The target is the TAP-C domain-containing protein from Pierini.

Target sequence: MDPRRLRVQNKTPSCKFETPLDDETKNSLINIFSKLTGLNSRQSTRCLEEKDWDLKIALEYFMKLLKLDNIECLTN

Starting nanobody, numbered sequentially along the chain: QVQLQESGGGLVQAGGSLRLSCAASGSISSRNLMGWYRQAPGKQRELLASIFYVGVTEYADSVKDRFTISRDNAKNTVYLQINSLKPEDTAVYYCNSLGLDRGGRRVDYWGQGTQVTVSS

All structures and effects on binding here are computed predictions, not measurements.

## Mutant 1

Q: Binder G55, in CDR2, just grazes target K56. I'm worried G to F at position 55 might wreck binding. Should I be?

A: No, it is predicted to enhance binding, and this mutant becomes the parent. F55 makes no steady target contact, so the contacts don't explain the gain.

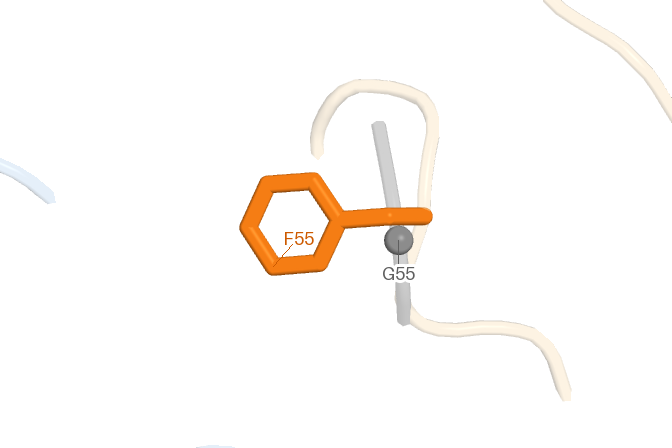
G to F at position 55, with no target residue near enough to draw; close-ups show old side chains gray, new ones orange and target residues blue. Throughout, dashed lines are the polar contacts of just the one model drawn; the discussion ignores those that don't recur across predictions.

## Mutant 2

Q: Binder L98, in CDR3, packs against target L66 and K67. Is L to I at position 98 a gain-of-affinity substitution?

A: No, predicted affinity falls sharply. I98 touches the same residues, but binder R106 loses its packing on target L66, hydrogen bond to the K67 backbone and salt bridge with D69. Isoleucine branches nearer the backbone, which may unsettle the loop.

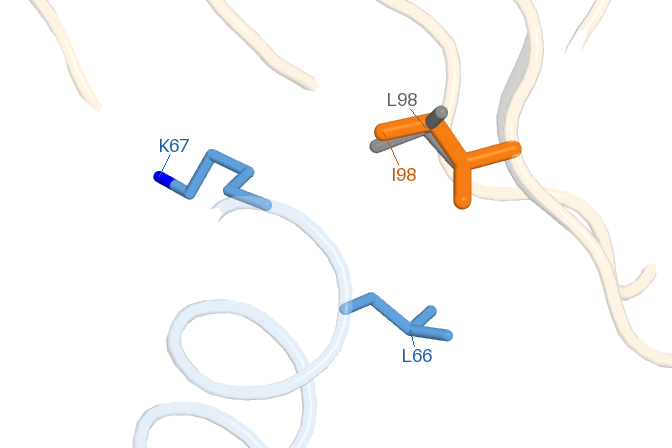
L to I at position 98, beside target L66 and K67.

## Mutant 3

Q: Binder Y53, in CDR2, touches target L36 and hydrogen-bonds to its backbone, while L98 meets target L66 and K67. Would I regret ordering Y to F at position 53 with L to A at position 98?

A: Probably; predicted binding gets far worse. No reliable pose emerges. Alanine may leave a cavity and phenylalanine lacks tyrosine's hydroxyl, but the effects can't be separated.

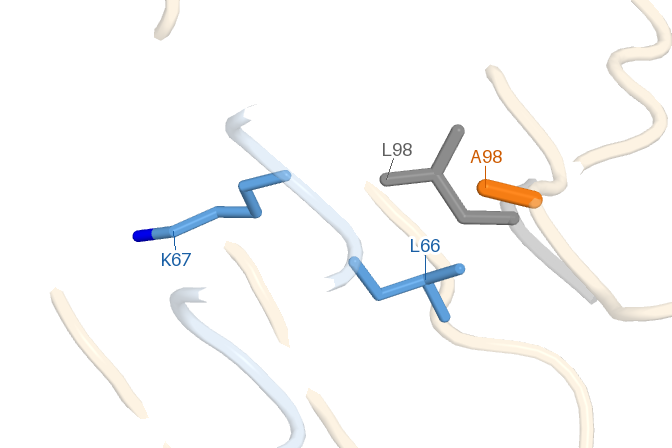
L to A at position 98, beside target L66 and K67.

## Mutant 4

Q: Binder G99, in CDR3, brushes target L66. Judge G to S at position 99: does binding drop?

A: No, it holds about steady in the model, and the parent stays. S99 also only brushes L66, so a small side chain seems to fit. Binder L100 loses target L39 and R106 loses its salt bridge, apparently at little cost.

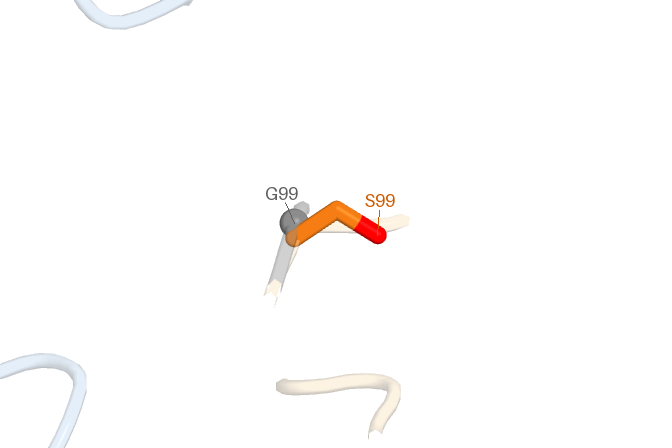
G to S at position 99, with no target residue within drawing range.

## Mutant 5

Q: Binder L98 rests on target L66 and K67. Is binding better after L to R at position 98, or not?

A: Not. It's predicted to be far worse, and the pose is uncertain. A long, positive side chain probably suits neither the nonpolar L66 nor the positive K67.

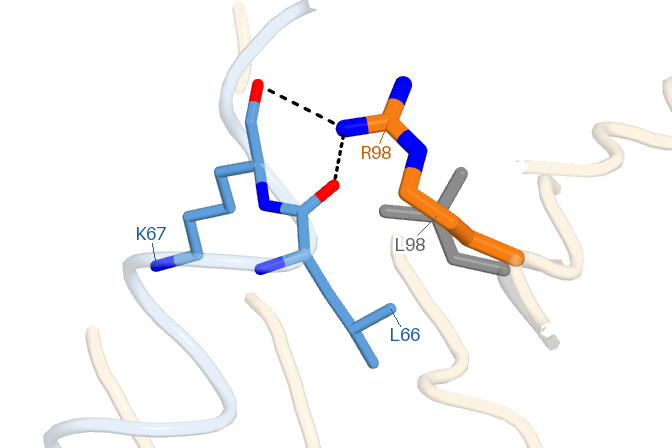
L to R at position 98, near target L66 and K67.

## Mutant 6

Q: Binder L33, in CDR1, contacts target M63, L66 and K67, sharing the last two with L98. Should I worry about L to Y at position 33 with L to I at position 98?

A: Yes, binding is predicted to worsen greatly. The model cannot place the binder confidently. Tyrosine may crowd the helix, but I98 alone is already very costly, so Y33's share is unknown.

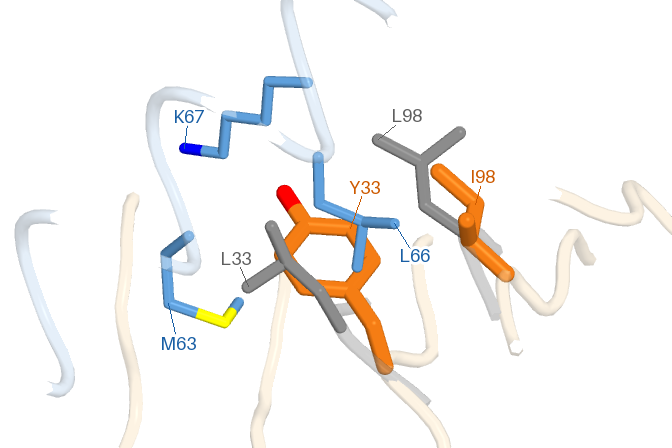
L to Y at position 33 and L to I at position 98, by target M63, L66 and K67.

## Mutant 7

Q: Binder R31, in CDR1, hydrogen-bonds to target K35's backbone and touches L36 and G38; D108, in CDR3, has no steady target contact. Do R to K at position 31 and D to E at position 108 gain affinity?

A: No, predicted affinity is about unchanged, so neither is kept. K31 retains only the L36 contact, and E108 stays clear of the target. Both charges are preserved, and the hydrogen bond seems dispensable here.

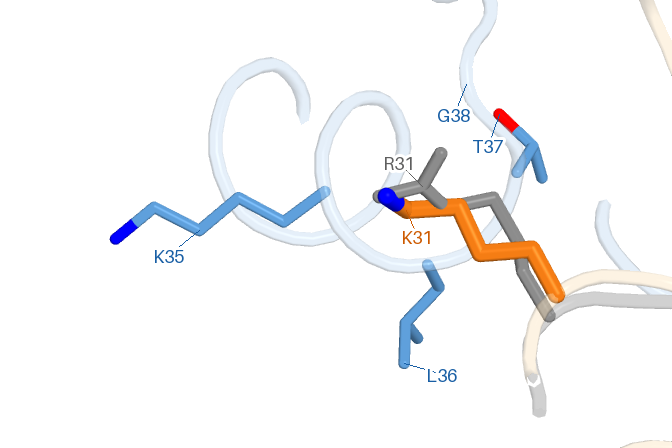
R to K at position 31, alongside target K35, L36, T37 and G38.

## Mutant 8

Q: Binder F52, in CDR2, nestles among target L36, T37, L59, F62 and M63, and Y53 contacts L36. Would I regret F to R at position 52 with Y to F at position 53?

A: Probably; computed binding is much worse, with no dependable pose. Burying a charge in this largely hydrophobic patch is the likely problem, though neither mutation is tested alone.

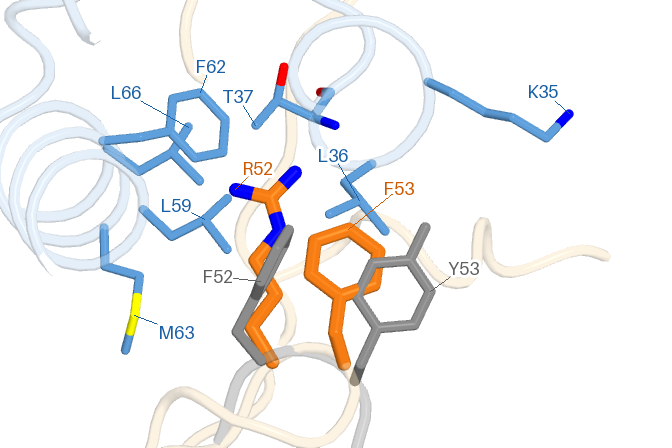
F to R at position 52 and Y to F at position 53, overlaid on the parent's pose near target L36, T37, L59, F62 and M63.

## Mutant 9

Q: Binder R31 reaches target K35, L36 and G38, and V56, in CDR2, touches target M63. Judge R to I at position 31 with V to L at position 56: does binding drop?

A: Yes, it is predicted to drop. I31 has no steady target contact, while L56 reaches target K56 and L59 as well as M63. Binder L100 also loses target L66. Position 31 may need a long, positive side chain, but either mutation could be responsible.

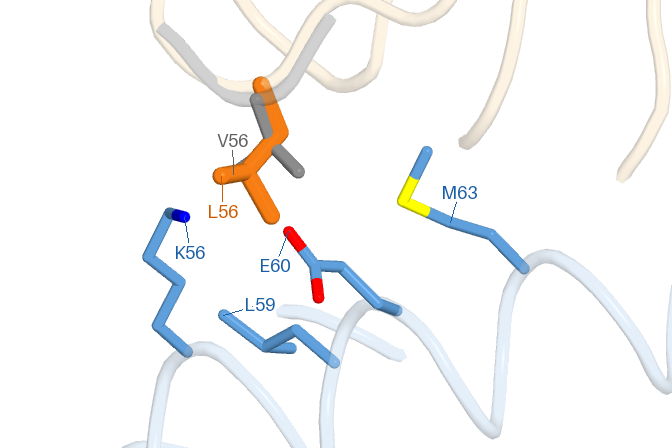
V to L at position 56, among target K56, L59, E60 and M63.

## Mutant 10

Q: Binder D108 has no lasting contact with the target. Is binding better after D to E at position 108 alone?

A: Not better; the prediction is about unchanged, and the parent stays. E108 keeps the charge and remains off the interface, which probably explains the tolerance, although a few contacts lapse elsewhere.

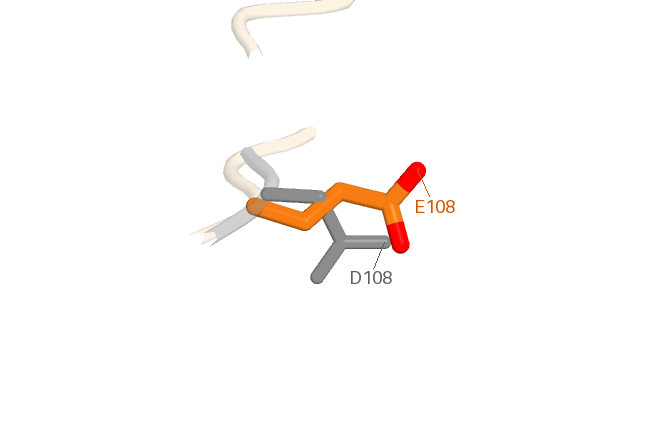
D to E at position 108, with no target residue close enough to show.

## Mutant 11

Q: In CDR3, binder L100 packs against target L39, F62 and L66, and G104 skims target I71. Might L to V at position 100 with G to L at position 104 wreck binding?

A: Yes, binding is expected to be far worse. The pose shifts: V100 misses target L39, while L104 meets target Q43, E72, L74 and T75. Valine may be too short, or the added bulk at 104 may displace the loop.

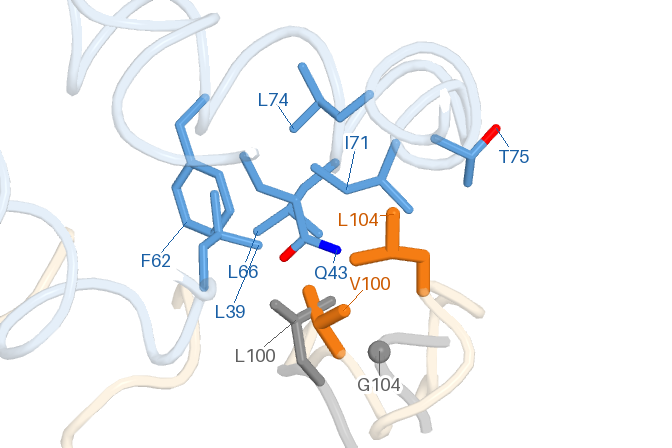
L to V at position 100 and G to L at position 104, with target L39, Q43, F62, L66, I71, L74 and T75.

## Mutant 12

Q: Binder Y53 lies against target L36 and hydrogen-bonds to its backbone. Is Y to L at position 53 a gain-of-affinity substitution?

A: No, modelled affinity is about the same, so the parent keeps Y53. L53 preserves the packing without the hydrogen bond, suggesting that nonpolar contact is enough here.

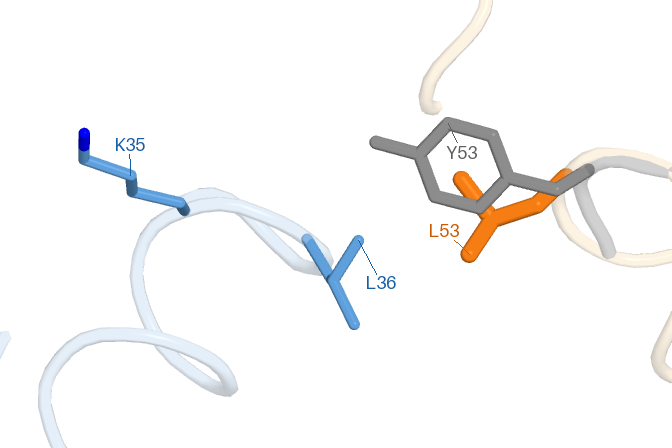
Y to L at position 53, beside target K35 and L36.

## Mutant 13

Q: Binder L33 sits on target M63, L66 and K67, and Y53 on target L36. Would I regret L to K at position 33 with Y to N at position 53?

A: Probably; predicted binding deteriorates sharply, and no convincing pose is found. Both mutations make hydrophobic contacts more polar, and K33 might repel target K67. Either could cause the loss.

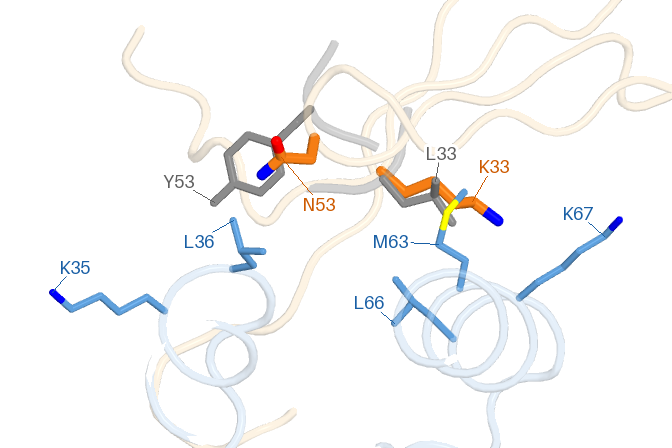
L to K at position 33 and Y to N at position 53, near target K35, L36, M63, L66 and K67.

## Mutant 14

Q: Binder E58, in CDR2, forms a salt bridge with target K67. Judge E to Q at position 58: does binding drop?

A: No, it is predicted to hold roughly steady, and the parent stays. Q58 hydrogen-bonds to K67 and touches target M63, so a neutral polar partner seems sufficient.

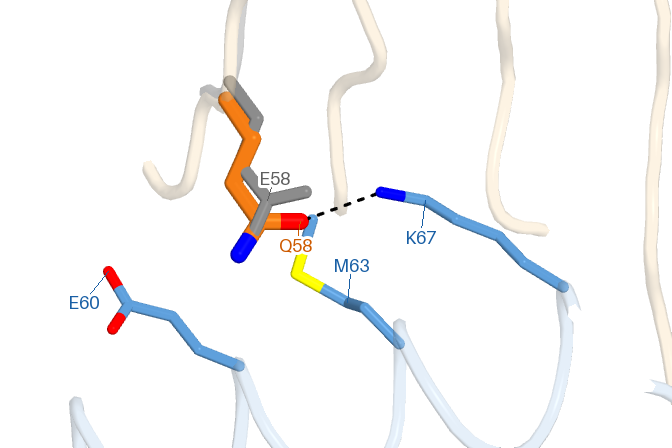
E to Q at position 58, with target E60, M63 and K67.

## Mutant 15

Q: Binder Y53 contacts target L36, and L100 contacts target L39, F62 and L66. Is binding better after Y to W at position 53 with L to M at position 100?

A: Better, yes, by prediction, and this mutant becomes the parent. W53 keeps both the packing and the backbone hydrogen bond to L36. M100 holds L39 and F62 and trades L66 for I71. A broader ring or flexible methionine may fit better, but neither earns credit alone. The gain comes despite binder R106 losing its salt bridge with target D69.

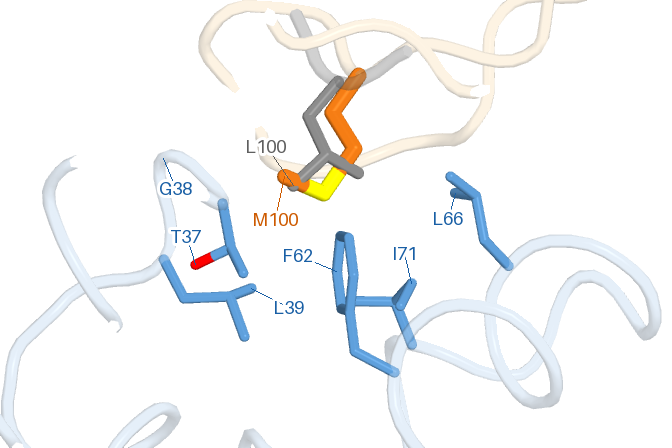
L to M at position 100, among target L39, F62, L66 and I71.

## Mutant 16

Q: Binder V56 touches target M63, while R106, in CDR3, hydrogen-bonds to the backbones of target L66 and K67 and packs against L66 and D69. Should I worry about V to Y at position 56 with R to K at position 106?

A: Yes, predicted binding falls steeply. Y56 adds a hydrogen bond to target E60, but K106 keeps only the backbone bond to L66 and contact with D69. Binder L33 loses target L66, and F52 loses target L59. Tyrosine's bulk, the loss of arginine's forked tip, or both may be responsible.

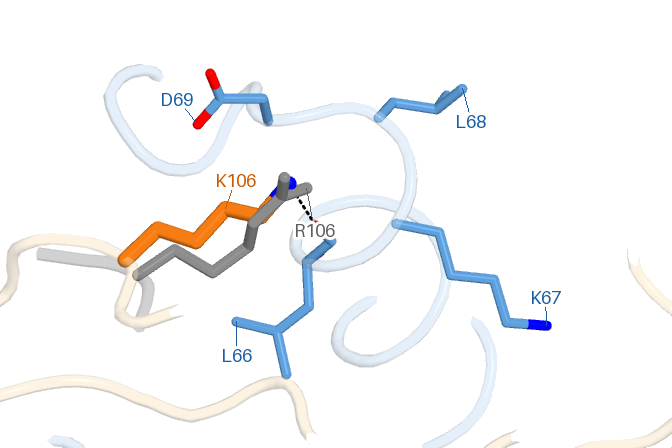
R to K at position 106, beside target L66, K67, L68 and D69.

## What the target wants

The best design is mutant 15, predicted to bind far better than the start. It carries G to F at position 55, Y to W at position 53 and L to M at position 100.

Final sequence: QVQLQESGGGLVQAGGSLRLSCAASGSISSRNLMGWYRQAPGKQRELLASIFWVFVTEYADSVKDRFTISRDNAKNTVYLQINSLKPEDTAVYYCNSLGMDRGGRRVDYWGQGTQVTVSS

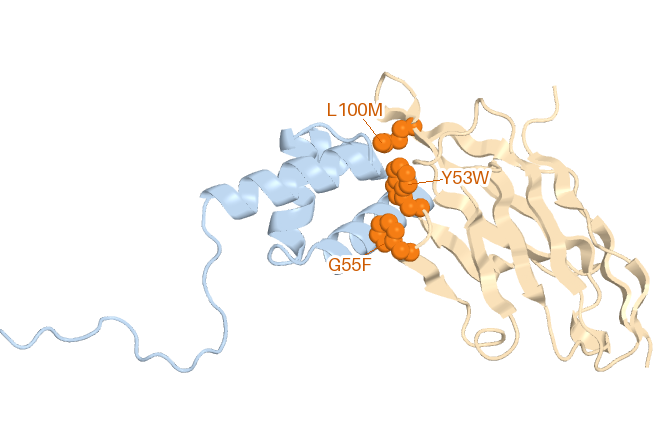
The final complex, with the target pale blue, the binder pale orange and the mutated side chains as orange spheres.

The predictions favor hydrophobic cover for the target's helices: binder F52 among target L36, L59, F62 and M63, and binder L33 and L98 over target L66 and K67. Leucine's shape seems to matter at 98, where even isoleucine is costly. They also favor W53 with M100, and F55, which touches target L36 in the final model.

Around this core, the modelled interface uses binder R31 and R106 to hydrogen-bond to the target's backbone, and binder S50 and E58 to meet target K67. Glutamine also serves at 58.

The predictions argue against replacing L98 and, less certainly because the mutations come in pairs, against charge at 33 or 52, bulk at 56 or 104, and shorter side chains at 100 or 106.